Target, an Ecp2 effector protein domain-containing protein from Puccinia (possibly a single domain of it): MFLRSVYLAIALLAFASTPSNADSPSSPEDLEELPTTLSLTSAMQDPSMHLVKDYILGDPAAQQKTYVKVFQSNTKPSGSTLAKRDSSPPTTPLNGGKHIDLTPAPCTSKACYPGSFAGPHKTDCDVIVAAQFNSTGLLTAFPGTWVFVHSGTCVVVFQHPVGKPEYNYILDYKWSSLGNIMLELMKKCMSKPSAQSIGGACKIKRYQEFKFQNVLISLQRYIDPTQ

Starting design, an 84-residue minibinder: MTEEEFTKHFMGFYYELFVAAFQYKRRKHPNYSNKEIFELAKEMFWEDNYDEDDPDDLIELLKKFLELIDENYDEFIEKMKSLQ

Modelled complex:
Amino acid sequence: MFLRSVYLAIALLAFASTPSNADSPSSPEDLEELPTTLSLTSAMQDPSMHLVKDYILGDPAAQQKTYVKVFQSNTKPSGSTLAKRDSSPPTTPLNGGKHIDLTPAPCTSKACYPGSFAGPHKTDCDVIVAAQFNSTGLLTAFPGTWVFVHSGTCVVVFQHPVGKPEYNYILDYKWSSLGNIMLELMKKCMSKPSAQSIGGACKIKRYQEFKFQNVLISLQRYIDPTQ
Amino acid sequence: MTEEEFTKHFMGFYYELFVAAFQYKRRKHPNYSNKEIFELAKEMFWEDNYDEDDPDDLIELLKKFLELIDENYDEFIEKMKSLQ
Repeated sequence: MFLRSVYLAIALLAFASTPSNADSPSSPEDLEELPTTLSLTSAMQDPSMHLVKDYILGDPAAQQKTYVKVFQSNTKPSGSTLAKRDSSPPTTPLNGGKHIDLTPAPCTSKACYPGSFAGPHKTDCDVIVAAQFNSTGLLTAFPGTWVFVHSGTCVVVFQHPVGKPEYNYILDYKWSSLGNIMLELMKKCMSKPSAQSIGGACKIKRYQEFKFQNVLISLQRYIDPTQ
Repeated sequence: MTEEEFTKHFMGFYYELFVAAFQYKRRKHPNYSNKEIFELAKEMFWEDNYDEDDPDDLIELLKKFLELIDENYDEFIEKMKSLQ
């Protein structure tokens, strides 16, 4: 009879749910997938990306150096492949190149990468943080830009992919502010036993009157393939 | 970095962020009093930075900063006048 079947089905669903831990919920944000981000290795091998800057951040005489690699997406196949315009980014700023100074916008929704991969070494990350705090300048990210700051096994990435036209600002962000966000991610995602929660990401969804799309900061592991 | 160095660093970072929030709210509400702007800036600062899933000691630093800036309201307002 339906009343007995409904009651029995409810009990069976509750019993079946117990082994799965599906009812061990977190906030709705914990149900979201981690932000998708591009790794430095993938950017170097991706034919739809091109390197636009490669330089040392901080002291070029330091025993362990911090490197900045800036990549831009170049997925403009039509009309742009005539003579291969390598200096032209595939994206154009929406408002005629309006710059938004994001400094010192916070980065929210911090989430740690799950899994069994080894994380970056903290000592390598500390080198990056020091270089960022000792630098007085800023990064600039056009739409379609990934800024990789790396040393040894550690990478912090500022990403600004092409979004809807209303989100395609040119973004400026101080190195010291990126260093602060990096410290927050290290505090949340690298203070636990290493194999389960190593590195992480957060979002800059809005700052003041401005809204952004897929602007992310991530802390990742990097293994230099030449080593 | 020691916990004391970390704390001191983040108080400076939070101060920079709070100044930006205050200046933004003042631009958006030119006829509001300094106290009204300050309360709006505190609300914005909390909304922009609070994450219940953050480590407890980061959340406590955020709360501590808001307590300190509130206790030093007059000094803060004098600083904001000097920056105009």

The site centers on a target helix carrying Ser177, Asn180, Ile181, Leu183, Glu184, Lys187 and Lys188. Around it lie Phe133, Lys174 and loops bearing Pro104, Pro106, Lys110, Gln208 and Glu209. The binder's first helix makes most of the starting contacts, while an acidic stretch leading into its third helix meets the target lysines.

All structures and binding effects described here are computed, and none is measured. Each variant is built on and compared with the current lead, initially the starting design. Substituted residues belong to the binder, and the partners they touch belong to the target.

The first variant changes histidine 9 to tyrosine and proline 55 to aspartate. His9 rests on target Phe133, and Pro55 lies against Lys187 and Lys188. The predicted consequence is greatly weakened binding. Tyr9 keeps its partner and binder Phe13 gains Ser177, but Asp55 retains only Lys187. Losing proline's rigidity may unsettle the loop, although either substitution could be responsible.

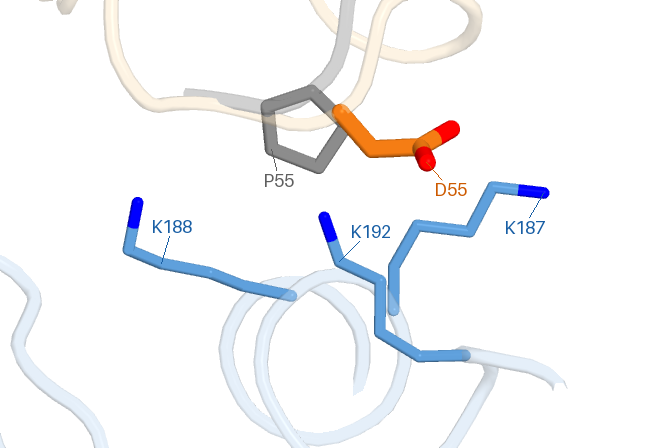
Proline 55 to aspartate near target Lys187, Lys188 and Lys192, with the old side chain gray, the new one orange and target residues blue. Throughout, dashed lines are the polar contacts of just the one model drawn; only those that persist from model to model count as bonds in the text.

Phenylalanine 10 to tyrosine alters a ring that packs against Leu183 and Glu184. The substitution appears detrimental to predicted binding. Tyr10 hydrogen-bonds to Glu184 but leaves Leu183 as the binder shifts, suggesting that the polar contact does not repay the lost hydrophobic packing.

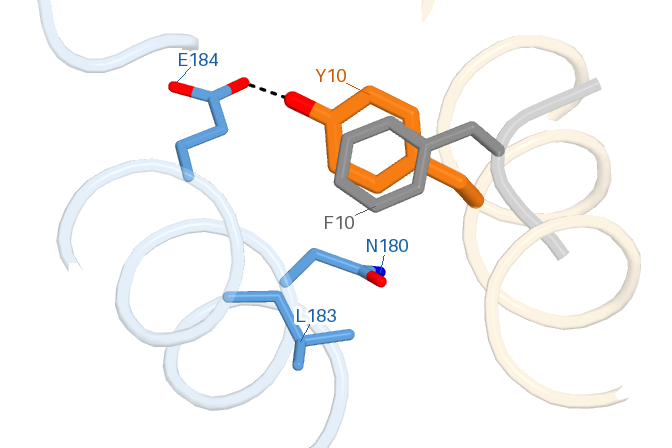
Phenylalanine 10 to tyrosine, with target Asn180, Leu183 and Glu184.

The next variant combines lysine 28 to methionine with phenylalanine 45 to valine. Lys28 only grazes Glu209, and Phe45 has no stable partner on the target. Relative to the current lead, modelled binding improves, and both substitutions are carried forward. Neither new residue holds a steady contact, but the pose moves and binder Arg27 forms a salt bridge with Glu209. The benefit is probably indirect and cannot be assigned to one substitution.

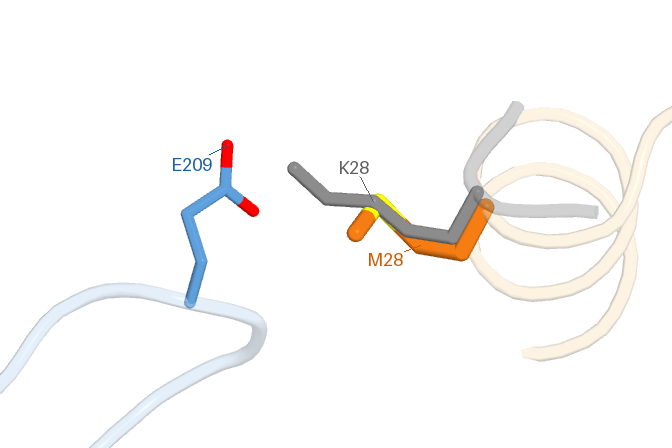
Lysine 28 to methionine, with target Glu209.

Methionine 1 to isoleucine affects the binder's N-terminus, which touches Phe133 and Leu183. It is expected to leave affinity essentially intact, and the lead is unchanged. Ile1 keeps only Leu183 in a shifted pose, so the terminal contact with Phe133 seems dispensable.

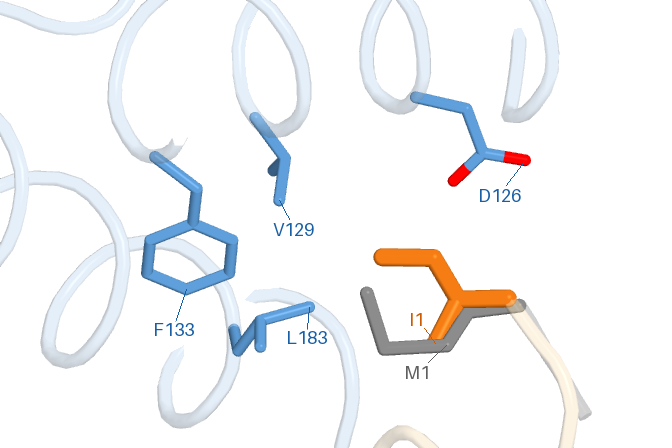
Methionine 1 to isoleucine, with target Asp126, Val129, Phe133 and Leu183.

Alanine 20 to serine adds a hydroxyl to a small side chain sitting against Pro104. The computed consequence is weaker binding. Ser20 still touches Pro104 and hydrogen-bonds to Tyr207 and Gln208 as the pose adjusts. These bonds may not cover the cost of stripping water from the hydroxyl, and serine is also less suited to a helix.

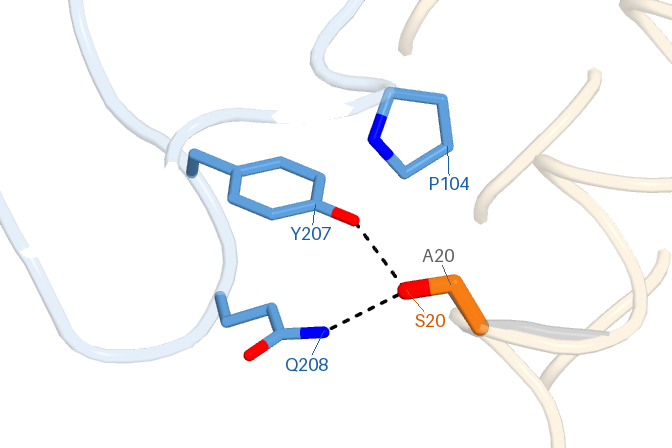
Alanine 20 to serine, with the old binder laid onto the new pose, beside target Pro104, Tyr207 and Gln208.

Arginine 27 to histidine is paired with leucine 58 to arginine. Arg27 supplies the salt bridge to Glu209, whereas Leu58 merely brushes Glu184. The pair appears strongly detrimental to predicted binding. The binder shifts, and His27 makes no lasting contact. Arg58 forms a salt bridge with Glu184 but brings its positive charge close to Lys110. Both the lost bridge and this repulsion may contribute.

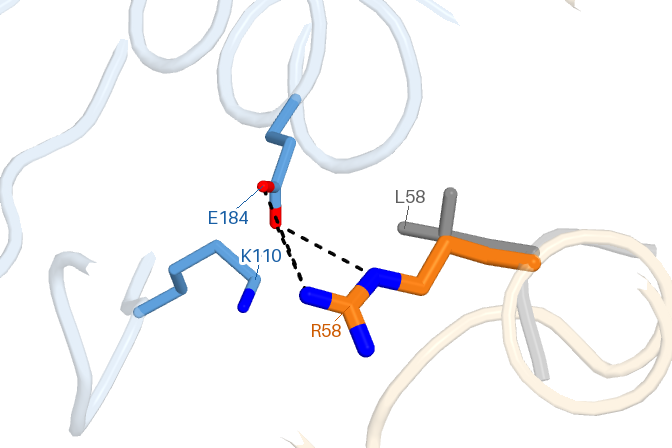
Leucine 58 to arginine, with target Lys110 and Glu184.

Another variant changes aspartate 48 to asparagine and proline 55 to glutamate. Asp48 lies on Pro106, and Pro55 on Lys187 and Lys188. Against the current lead, modelled binding deteriorates sharply. No reliable placement of the binder emerges, so contacts cannot explain the result. An acidic residue at position 55 again accompanies a large loss, despite the nearby target lysines.

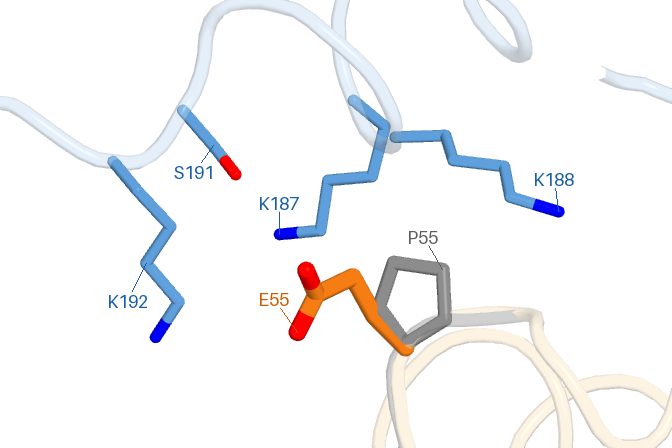
Proline 55 to glutamate, with the variant laid onto the earlier design's pose, beside target Lys187, Lys188, Ser191 and Lys192.

Methionine 1 to glutamine is tested with proline 55 to arginine, replacing contacts with Phe133 and Leu183 at one position and Lys187 and Lys188 at the other. Together they are expected to lower affinity greatly. In the altered pose, Gln1 disengages and binder His9 reaches Leu183. Arg55 keeps both lysine contacts and hydrogen-bonds to Ser191 and the Lys187 backbone, but sits near the like charge of Lys187. Losses with either charge at position 55 suggest that proline's shape matters, though no variant replaces it alone.

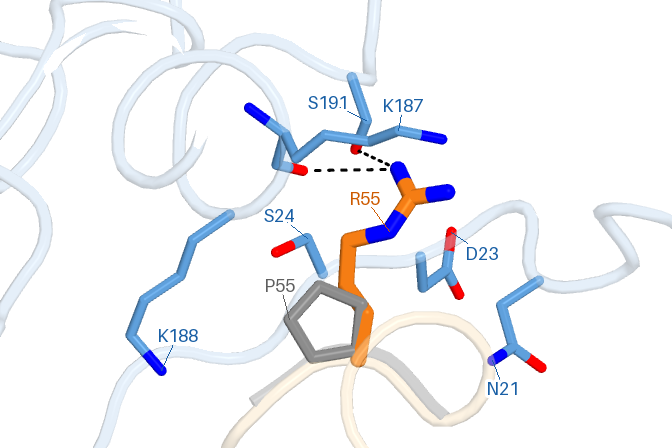
Proline 55 to arginine, with the old binder laid onto the new pose, beside target Asn21, Asp23, Ser24, Lys187, Lys188 and Ser191.

Leucine 17 to glutamine changes a side chain that packs against Pro104 and Pro106. The predicted consequence is stronger binding, and this variant becomes the current lead. Gln17 retains both prolines, while the binder resettles so that its Phe13 gains contact with Ser177 and Ile181. A flexible, unbranched side chain may suit the proline loop while letting the helix seat better.

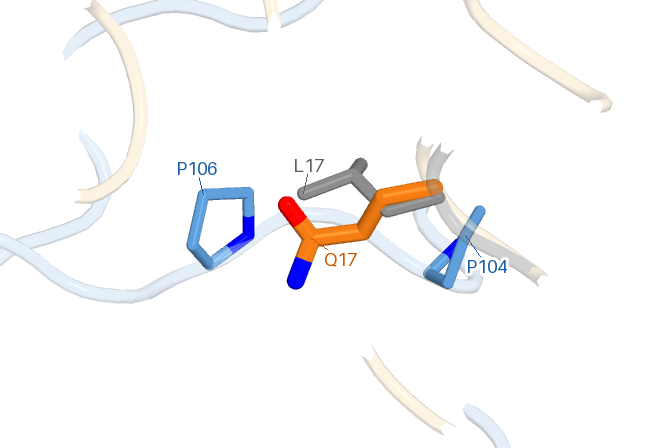
Leucine 17 to glutamine, with the old binder laid onto the new pose, beside target Pro104 and Pro106.

Phenylalanine 13 to tryptophan comes with aspartate 48 to glutamate. Phe13 sits among Pro104, Ser177, Asn180 and Ile181, and Asp48 touches Pro106. The combination appears inconsequential for predicted binding and is not retained. With the pose shifted, Trp13 keeps those partners, adds Ala105 and hydrogen-bonds to Glu184, while Glu48 stays on Pro106. The larger ring evidently fits, although opposing effects of the two substitutions cannot be excluded.

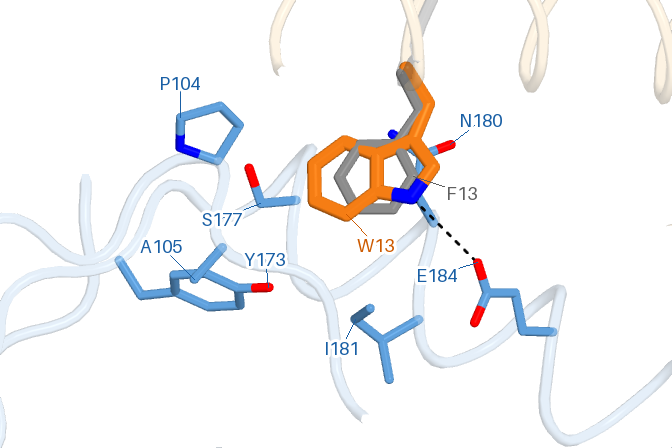
Phenylalanine 13 to tryptophan, with the old binder laid onto the new pose, beside target Pro104, Ala105, Tyr173, Ser177, Asn180, Ile181 and Glu184.

Phenylalanine 10 to isoleucine and phenylalanine 13 to valine replace the ring on Leu183 and Glu184 and the ring spanning Pro104, Ser177, Asn180 and Ile181. Relative to the current lead, computed binding deteriorates. Ile10 keeps only Glu184 and Val13 only Asn180, although the binder moves and its Gln17 hydrogen-bonds to the Pro104 backbone. The shorter, branched side chains probably leave the center of the interface underfilled.

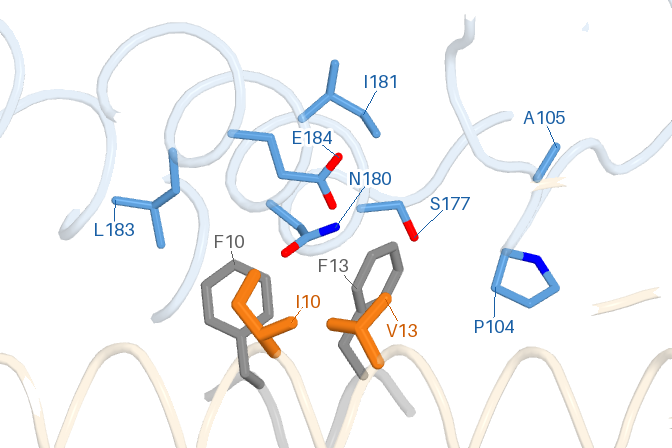
Phenylalanine 13 to valine and phenylalanine 10 to isoleucine, with target Pro104, Ala105, Ser177, Asn180, Ile181, Leu183 and Glu184.

Glutamine 17 to tryptophan is combined with arginine 27 to asparagine. Gln17 lies against Pro104 and Pro106, and Arg27 pairs with Glu209. These substitutions are expected to reduce affinity substantially. The modelled complex is too uncertain to assign contacts. Crowding at the prolines and removal of the charge facing Glu209 are both plausible causes.

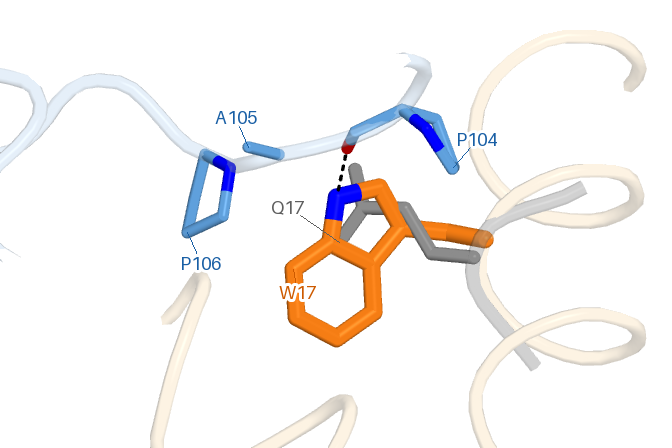
Glutamine 17 to tryptophan, with target Pro104, Ala105 and Pro106.

Lysine 35 to glutamate reverses a charge on the second helix, at a position with no consistent target contact. Predicted binding is preserved, and the lead stays the same. Glu35 likewise finds no steady partner, which probably explains the tolerance.

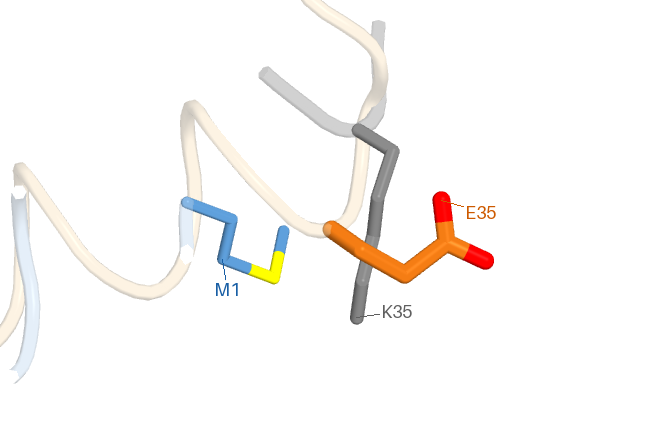
Lysine 35 to glutamate, with target Met1.

Phenylalanine 10 to methionine accompanies phenylalanine 13 to tryptophan. The former ring contacts Leu183 and Glu184, and the latter Pro104, Ser177, Asn180 and Ile181. The pair appears beneficial to modelled binding, and both enter the current lead. Met10 adds Asn180 and Trp13 adds Ala105, each keeping the earlier partners. As the pose shifts, binder His9 gains Leu183 and binder Met1 releases Phe133. Trp13 gave no net gain alongside Glu48, so flexible methionine may help accommodate it, but Met10 is never tested alone.

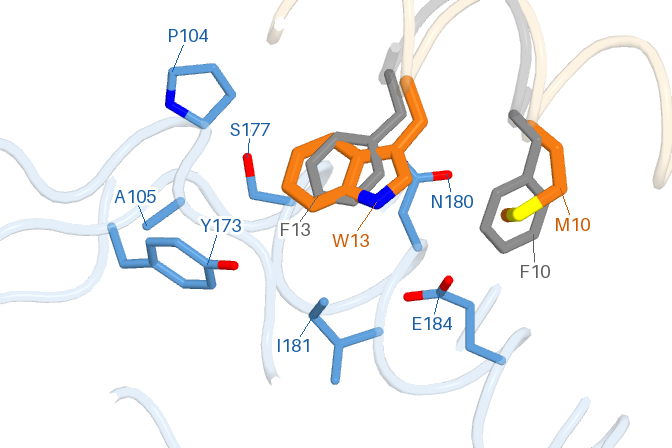
Phenylalanine 13 to tryptophan and phenylalanine 10 to methionine, with target Pro104, Ala105, Tyr173, Ser177, Asn180, Ile181 and Glu184.

Glutamate 16 to leucine is made with tyrosine 24 to glutamine. Glu16 touches Pro104 and forms a salt bridge with Lys174, while Tyr24 rests on Gln208. Compared with the current lead, predicted binding declines. The new residues keep Pro104 and Gln208, but the bridge disappears and the pose changes. Binder Met10 loses Asn180 and Leu183, and binder Gln17 loses Pro106. These losses apparently outweigh a new salt bridge from binder Asp48 to Arg206 and packing of binder Leu58 on Lys187.

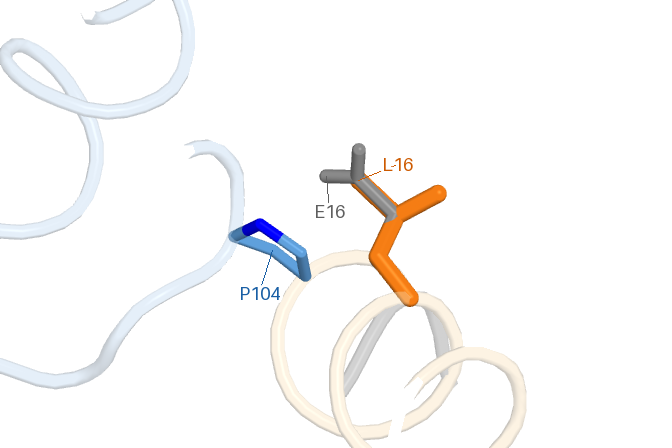
Glutamate 16 to leucine, with the old binder laid onto the new pose, beside target Pro104.

Methionine 1 to glutamine is paired with tyrosine 14 to arginine. Met1 touches Leu183, and Tyr14 makes only marginal contact with Glu184. The variant is expected to leave affinity about the same and is not adopted. Gln1 stays on Leu183, and Arg14 forms a salt bridge with Glu184. In the shifted pose, binder Trp13 trades its packing on Pro104, Ala105 and Ser177 for Pro106, Glu184 and a hydrogen bond to the Pro104 backbone. The gains and losses may cancel. Tolerance of Gln1 here also points toward Arg55 as the source of the earlier loss.

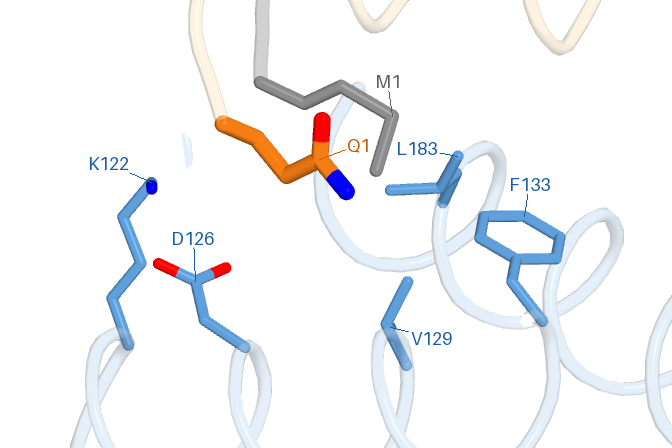
Methionine 1 to glutamine, with target Lys122, Asp126, Val129, Phe133 and Leu183.

The best design overall carries Met10, Trp13, Gln17, Met28 and Val45. It is predicted to bind far better than the starting design, with a confidently modelled interface.

Final sequence: MTEEEFTKHMMGWYYEQFVAAFQYKRRMHPNYSNKEIFELAKEMVWEDNYDEDDPDDLIELLKKFLELIDENYDEFIEKMKSLQ

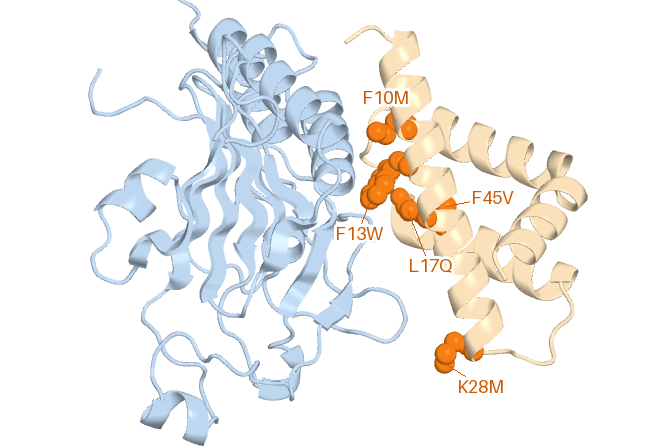
The final complex, with the target pale blue, the binder pale orange and side chains that differ from the start as orange spheres.

Against this target, the predictions favor a first helix that fills the space between the proline loop and the target helix. That means a large aromatic at binder position 13, paired with a flexible nonpolar residue at 10 that keeps hold of target Leu183. Facing the target prolines, glutamine is preferred to leucine at 17, and alanine to serine at 20. Binder Phe6, His9 and Tyr24 extend the packing, though their individual contributions are not isolated.

The favored designs also retain complementary charges around this core: binder Glu16 with target Lys174, binder Arg27 with target Glu209, and binder Asp54 and Asp57 with target Lys110, Lys187 and Lys188, with binder Pro55 preserved between the two acids. Binder positions 1 and 35 appear permissive. Largely on the evidence of paired substitutions, the predictions disfavor short branched residues at 10 and 13, tryptophan at 17, either charge at 55 and added positive charge near target Lys110. Hydroxyls at 10 or 20 each lower predicted affinity even though they form new hydrogen bonds.